# Mutational analysis of a nanobody against a DUF7673 family protein

Target, a DUF7673 family protein from Roseateles sp.: MSKKPSAACVLQPHEPMLVQQAEWACRAKDATALAGPAYERLLSLVETGRDSGQLGGVAAFVAATVGLHHFDIYDLRALDVEHSDDVLVCLDAIRWGKCHIADLVPDGFARAYQAAVDWGYAAAV

Starting nanobody (VHH): EVQLVESGGGVVQPGGSLRLSCVASRITYRLKLMAWYRQTPGNQRDWLATIFPFGYTFYADSVKGRFTVSRDNAKNTVYLQMNSLRPEDTALYYCRDLVRDYWGQGTLVTVSS

A model of the two together, with the target as the first chain:
């Protein structure tokens, strides 16, 4: 929607390769900035929710982000749009790999581990 | 059937160091979320440290600063480096796969003068 770039994302290019590198860096930065809030919403959902088949898909996604379970990509079609949007935001940040997504939220690794334990994907310590 | 195999235990003097290793009996079994425990006679197994597939770690307060869990994913191996060992660290040490909930048979560490 908005086309206003941040100052860090705008370069005056002299070569097509430099323009492409700057564009990918900008995309990675923007995706990473959106992913913290998205991951927080998904974590909060599984921590506070009690029912529905949607929580299983979200819990599987959260566990998968830390390597503890698999996520079936067609579960995206079963999620409400707001939750599947958040999964897509997280996936965009994950593919760029600027940092681990669990580092973008407070206690992300511990919270993802606890979600995996709660859903039977890992044993409690 | 897959077994977890610990190694590196032995007898060491107080203040010494040992490095324990944990591998799976089958090379196709990829280690995921792994933890180290120890057990003294008559007691429950105590959790010591956990390591995620991506290398994130956390530790029990009793060993923080002295023990380091690490992994080499190319070798499919998890390690426990134990420094500044004390007689109270004498125990049977186990690795555990927290995803599949498998335990090794343990490796004995004895710290004595």
């Amino acid at each position: 929607m908005s086309k206003k770039p941040s100052a860090a994302c705008v370069l005056q290019p002299h070569e097509p390769m430099l323009v492409q590198q700057a564009e990918w860096a900008c995309r990675a930065k923007d995706a990473t900035a959106l992913a913290g809030p998205a991951y927080e919403r998904l974590l909060s959902l599984v921590e506070t929710g009690r029912d529905s088949g949607q929580l299983g898909g979200v819990a599987a996604f959260v566990a998968a982000t830390v390597g503890l379970h698999h996520f079936d990509i067609y579960d995206l079609r079963a999620l409400d749009v707001e939750h599947s949007d958040d999964v897509l935001v997280c996936l965009d940040a994950i593919r760029w790999g600027k940092c681990h997504i669990a580092d973008l939220v407070p206690d992300g690794f511990a919270r993802a581990y606890q979600a995996a334990v709660d859903w039977g994907y890992a044993a409690a310590v | 059937e897959v077994q977890l195999v610990e190694s590196g235990g032995g007898v060491v003097q107080p203040g010494g160091s040992l490095r324990l290793s944990c591998v799976a009996s089958r090379i196709t079994y990829r280690l995921k979320l792994m933890a180290w425990y120890r057990q003294t006679p008559g007691n429950q197994r105590d959790w010591l440290a956990t390591i995620f597939p991506f290398g994130y770690t956390f530790y029990a307060d009793s060993v923080k600063g002295r023990f380091t869990v690490s992994r080499d994913n190319a070798k499919n191996t998890v390690y426990l480096q134990m420094n500044s060992l004390r007689p109270e660290d004498t125990a049977l040490y186990y690795c555990r796969d927290l995803v599949r909930d498998y335990w090794g048979q343990g490796t004995l560490v004895t710290v004595s003068s």

The target site combines helical residues Val66, Phe109, Ala110 and Tyr113 with loop residues Gly67, Leu68, His100 and the C-terminal tail, Tyr121 to Val125. The nanobody's CDR1 and CDR2 loops initially cover the largely hydrophobic patch around target Leu68 and Tyr113, while CDR3 and framework residue Trp47 meet the tail.

All structures and binding effects described here are inferred by computation, not measured. Numbering is sequential along each chain, not by an antibody scheme. Each round mutates the working design, the best nanobody so far.

## 1. Thr50Phe

With Thr50Phe, computed binding goes up. The original CDR2 threonine only grazes target Val125, whereas phenylalanine rests against both Val125 and Tyr113. Nearby, binder Phe52 gains contact with target Leu68. The ring probably fills hydrophobic space between helix and tail that threonine leaves open. The mutation enters the working design.

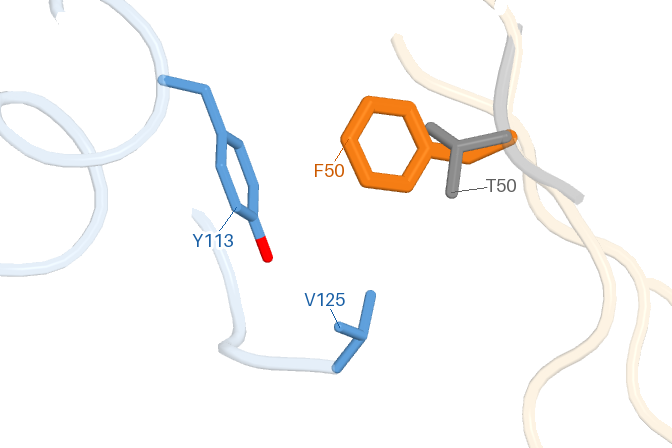
Thr50Phe with target Tyr113 and Val125, showing the old side chain in gray, the new one in orange and target residues in blue. Here and below, any dashes link polar atoms that lie close in one sampled model; the text follows the consensus of the predictions, so the two can differ.

## 2. Phe54Trp

Phe54Trp sends computed binding down. In CDR2, tryptophan keeps phenylalanine's contacts with target Val66 and His100 and adds Thr65 and Gly67. The wider contact does not explain the loss, though the larger ring may be awkward to accommodate. Phe54 stays.

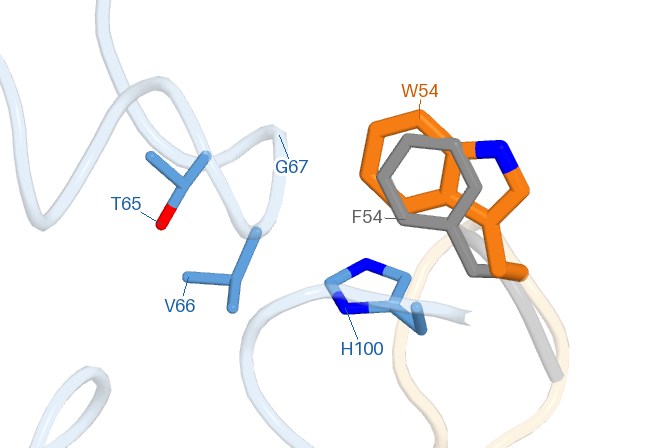
Phe54Trp with target Thr65, Val66, Gly67 and His100.

## 3. Lys32Asn

After Lys32Asn in CDR1, computed binding goes up. Lysine only brushes target Gly67, but asparagine forms a hydrogen bond to its backbone. Glycine has no side chain to shield its backbone, and a short amide plausibly engages it more readily than a long, flexible lysine. Asn32 is carried forward.

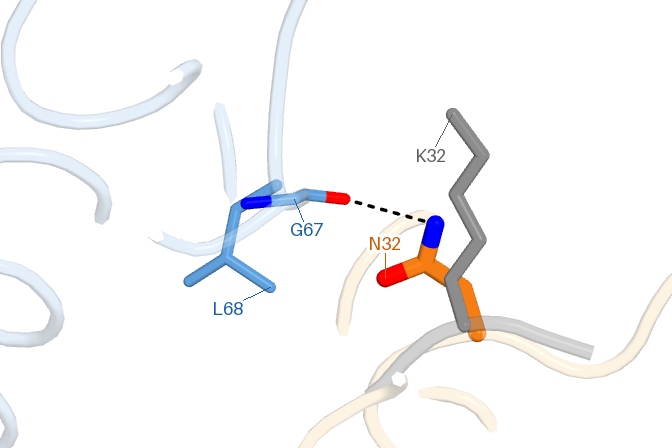
Lys32Asn beside target Gly67 and Leu68.

## 4. Leu98Ile

Leu98Ile drives computed binding sharply down. This CDR3 leucine lies against target Ala123, and their backbones share a hydrogen bond. Isoleucine preserves both interactions and also reaches target Ala122 and Val125, so the contacts leave the drop unexplained. Branching close to the backbone may strain the pairing with the tail. Leu98 is retained.

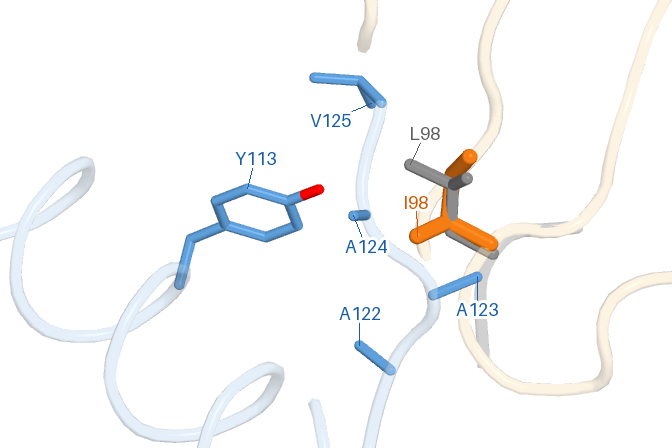
Leu98Ile with target Tyr113 and Ala122 to Val125.

## 5. Phe58Trp

With Phe58Trp, computed binding goes down. In the working design, this CDR2 phenylalanine meets target Phe109 and Ala110. Tryptophan keeps Ala110 but trades Phe109 for Tyr113, suggesting that the bigger ring sits less favorably along the helix. The mutation is dropped.

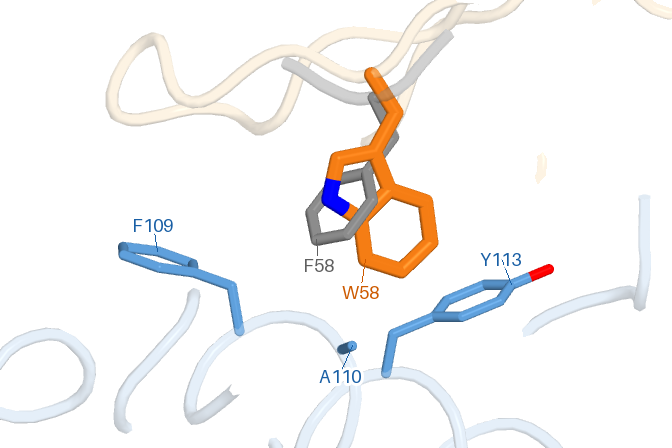
Phe58Trp with target Phe109, Ala110 and Tyr113.

## 6. Tyr56Met

Tyr56Met leaves computed binding about level. Either side chain at this CDR2 position leans on target Phe109, so the contact does not appear to need an aromatic ring. The working design keeps Tyr56.

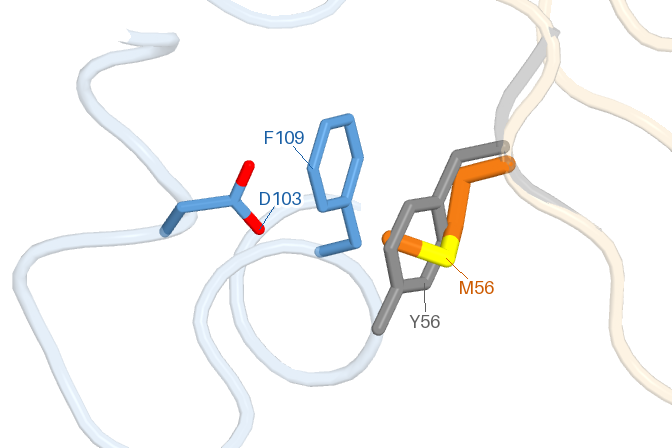
Tyr56Met near target Asp103 and Phe109.

## 7. Leu33Ile and Phe54Lys

When Leu33Ile and Phe54Lys are combined, computed binding goes far down. Beforehand, Leu33 in CDR1 contacts target Leu68 and Tyr113, and Phe54 contacts target Val66 and His100. The variant cannot be placed reliably on the target, so its contacts are unknown. Altered branching at 33 or a charge beside hydrophobic surface at 54 could be responsible. Neither mutation is kept.

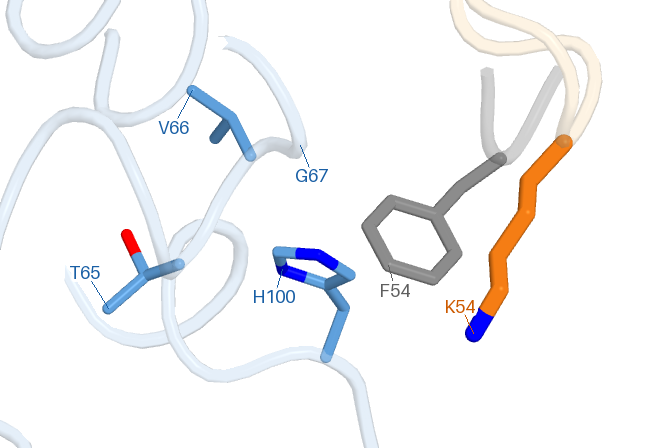
Phe54Lys with target Thr65, Val66, Gly67 and His100.

## 8. Pro53Val and Leu98Phe

Pro53Val with Leu98Phe takes computed binding steeply down. In the working design, CDR2's Pro53 sits against target Gly67 and Leu68, while Leu98 pairs with target Ala123. No dependable bound arrangement emerges for the variant. Losing proline's rigidity or crowding the tail with a ring might each do harm, but this round cannot separate them. Both are discarded.

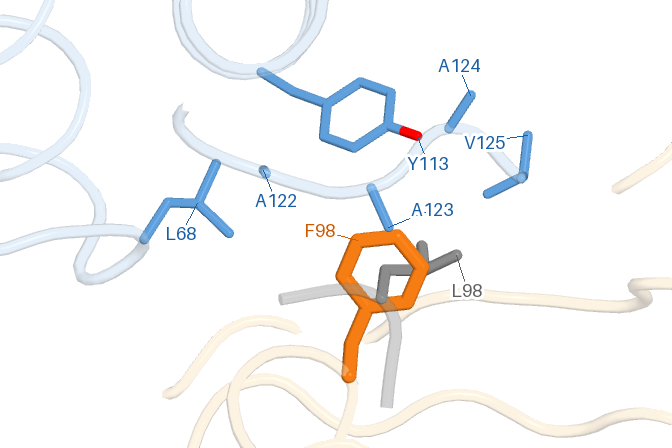
Leu98Phe with target Leu68, Tyr113 and Ala122 to Val125.

## 9. Phe54Leu

After Phe54Leu, computed binding is essentially unchanged. Leucine gives up the contact with target Val66 and only skims His100, which suggests that the phenylalanine ring contributes little overall. Phe54 remains in the working design.

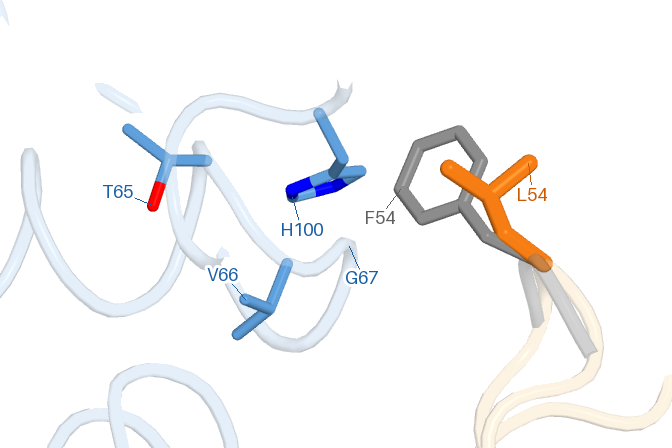
Phe54Leu with target Thr65, Val66, Gly67 and His100.

## 10. Phe54Val and Tyr56His

With Phe54Val and Tyr56His together, computed binding goes up. Valine keeps the contact with target His100 and exchanges Val66 for Phe109, while histidine, like tyrosine, lies against target Phe109. Smaller side chains may settle more comfortably around that ring, although neither mutation is tested alone. Both join the working design.

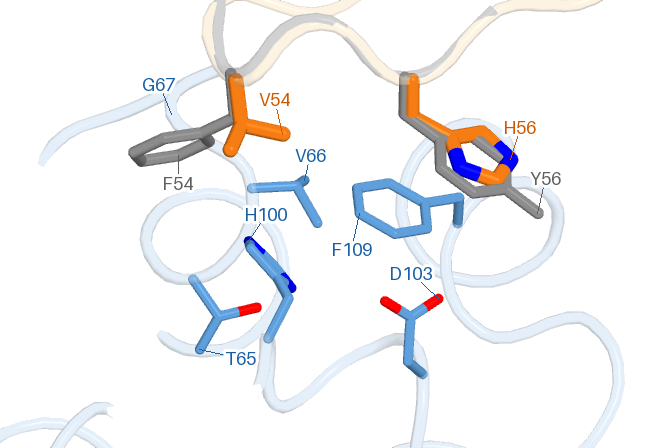
Phe54Val and Tyr56His with target Thr65 to Gly67, His100, Asp103 and Phe109.

## 11. Leu33Tyr and Pro53Thr

Leu33Tyr plus Pro53Thr brings computed binding down heavily. Tyr33 still touches target Leu68 but loses Tyr113, and Thr53 makes no lasting contact where proline meets target Gly67.

The disruption spreads: binder Asn32 loses its hydrogen bond to target Gly67, binder Phe52 leaves target Tyr113, and binder Leu98 loses its backbone bond to target Ala123. Losses in all three CDRs suggest that the nanobody shifts on the site, perhaps through added bulk at 33, a looser loop at 53, or both. The pair is rejected.

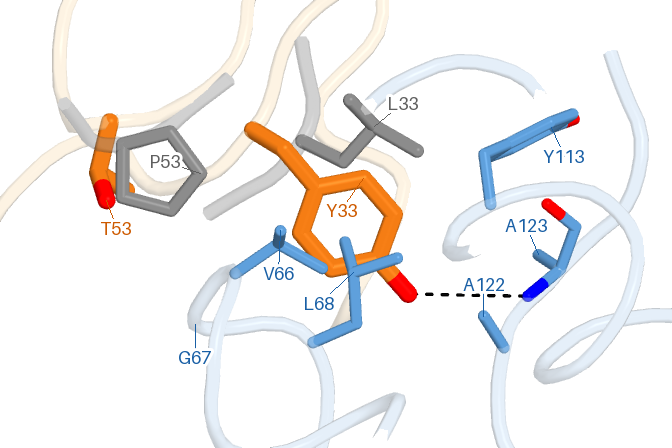
Leu33Tyr and Pro53Thr with target Val66 to Leu68, Tyr113, Ala122 and Ala123.

## 12. Phe52Thr

Phe52Thr makes computed binding go far down. This CDR2 phenylalanine spans target Val66, Leu68, Phe109 and Tyr113, linking separate segments of the site. With threonine, the model finds no trustworthy placement, probably because a small polar side chain cannot fill this hydrophobic center. Phe52 stays.

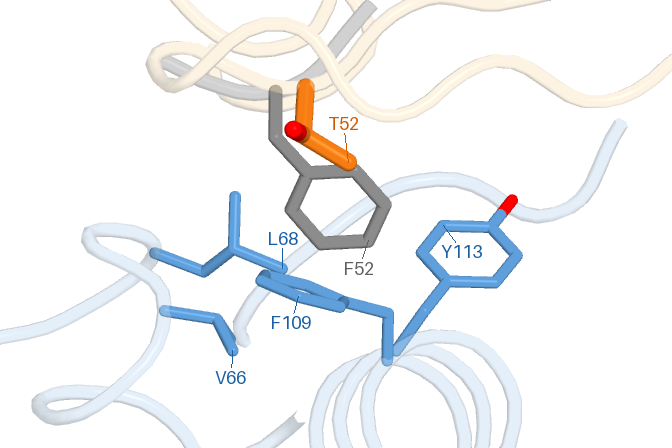
Phe52Thr with target Val66, Leu68, Phe109 and Tyr113.

## 13. Arg96Trp

With Arg96Trp in CDR3, computed binding goes down. Arginine hydrogen-bonds to the backbone of target Ala124 in the starting design, but by now only grazes Ala123 and Ala124. Tryptophan makes no persistent target contact. So faint a contact hardly explains the loss; arginine's charge or its support of the loop may matter. Arg96 is kept.

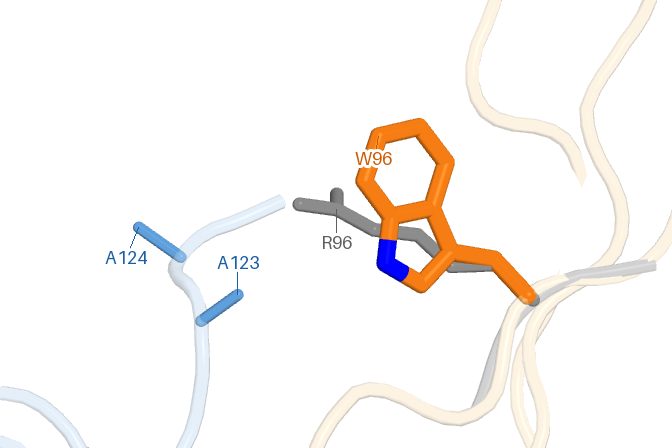
Arg96Trp near target Ala123 and Ala124.

## 14. Phe52Leu

Phe52Leu moves computed binding down. Leucine holds target Leu68 and Phe109 but loses Val66 and Tyr113. Binder Val54 picks up target Val66, while binder Val99 loses target Leu68. The penalty is milder than with threonine, consistent with leucine supplying hydrophobicity without the ring's reach. The working design is unchanged.

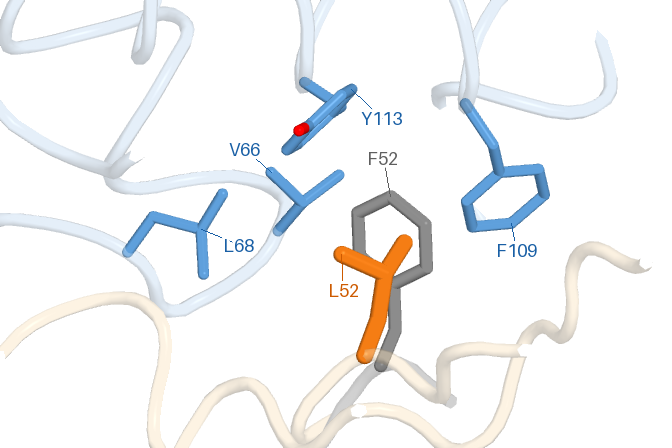
Phe52Leu with target Val66, Leu68, Phe109 and Tyr113.

## 15. Arg96Thr and Val99Ile

When CDR3 carries Arg96Thr and Val99Ile, computed binding goes down. Threonine loses arginine's light touch on the target tail, while isoleucine keeps valine's contact with target Leu68 and adds Ala122. Removal of arginine is shared with round 13 and could be the cause, but Val99Ile is not isolated. Neither is adopted.

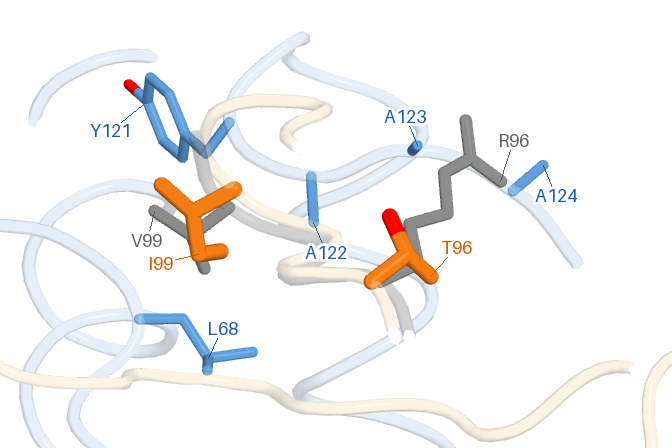
Arg96Thr and Val99Ile with target Leu68 and Tyr121 to Ala124.

## 16. Phe52Ala

Phe52Ala sends computed binding sharply down, and the variant has no reliable modelled position on the target. A methyl group presumably leaves a cavity where the ring joins target Val66, Leu68, Phe109 and Tyr113. The mutation is set aside.

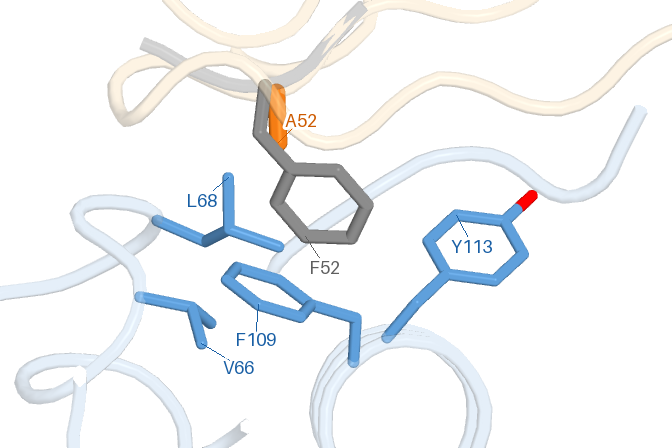
Phe52Ala, laid onto the working design's pose, with target Val66, Leu68, Phe109 and Tyr113.

## 17. Phe52His

With Phe52His, computed binding again goes far down. The complex is too uncertain to show whether any of phenylalanine's contacts survive. Histidine is aromatic but smaller and more polar, and it fares worse than leucine, so hydrophobic bulk appears to matter more here than a ring alone. Phe52 is retained.

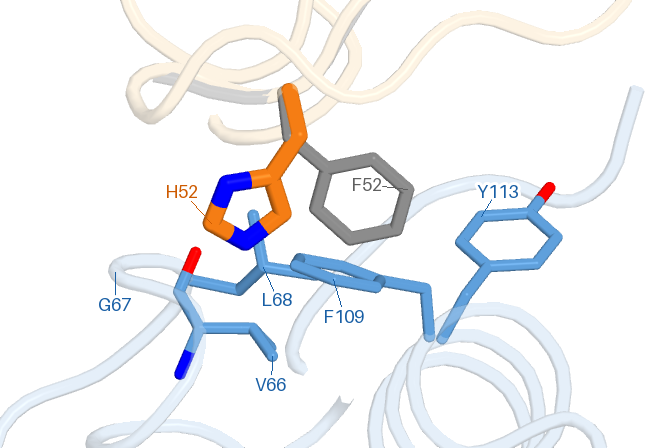
Phe52His, laid onto the working design's pose, with target Val66 to Leu68, Phe109 and Tyr113.

## 18. Leu98Ser

Leu98Ser takes computed binding down. Serine preserves the backbone hydrogen bond to target Ala123 but loses leucine's nonpolar contact with it, which probably accounts for the cost. The drop is smaller than with isoleucine, suggesting that shape matters alongside hydrophobicity. Leu98 stays.

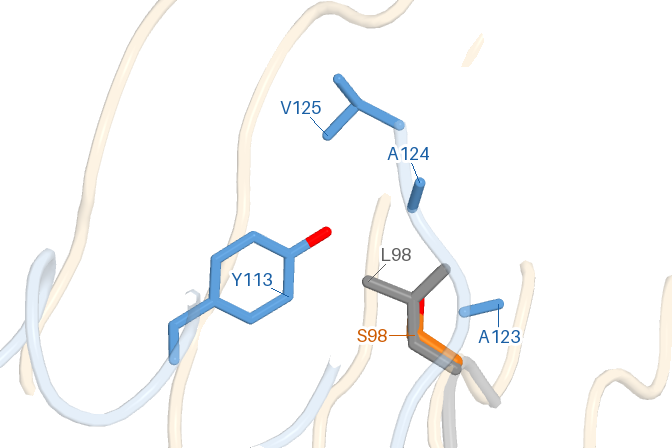
Leu98Ser with target Tyr113 and Ala123 to Val125.

## The final design and what the target favors

The best design is the one reached in round 10: EVQLVESGGGVVQPGGSLRLSCVASRITYRLNLMAWYRQTPGNQRDWLAFIFPVGHTFYADSVKGRFTVSRDNAKNTVYLQMNSLRPEDTALYYCRDLVRDYWGQGTLVTVSS

It carries Lys32Asn, Thr50Phe, Phe54Val and Tyr56His. Its computed binding is far above that of the starting nanobody, and its interface is predicted with confidence.

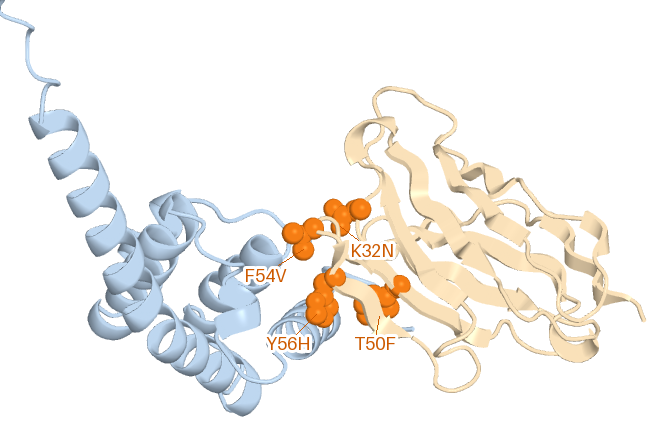
The final complex, with the target in pale blue, the binder in pale orange and the side chains changed from the start as orange spheres.

The predictions favor a hydrophobic core built on binder Phe52, which spans target Val66, Leu68, Phe109 and Tyr113. Around it, they favor phenylalanine at binder position 50 to link target Tyr113 and Val125, and phenylalanine over tryptophan at 58. Binder Leu33, Pro53 and Val99 line target Gly67 and Leu68 and seem worth preserving, though they are changed only in paired mutations. Binder Trp47 meets target Val125 but is untested.

The predicted hydrogen bonds go to the target's backbone, from binder Asn32 to Gly67 and from the main chain of binder Leu98 to Ala123. Leucine is the preferred side chain at 98, and arginine appears useful at 96 despite little contact. Positions 54 and 56 are more permissive, with valine and histidine the best combination tried.

The predictions argue against smaller or polar residues at 52, isoleucine or serine at 98, and tryptophan at 54, 58 or 96. Touching more of this target does not by itself raise computed binding; the side chain also appears to need the shape that fits its position.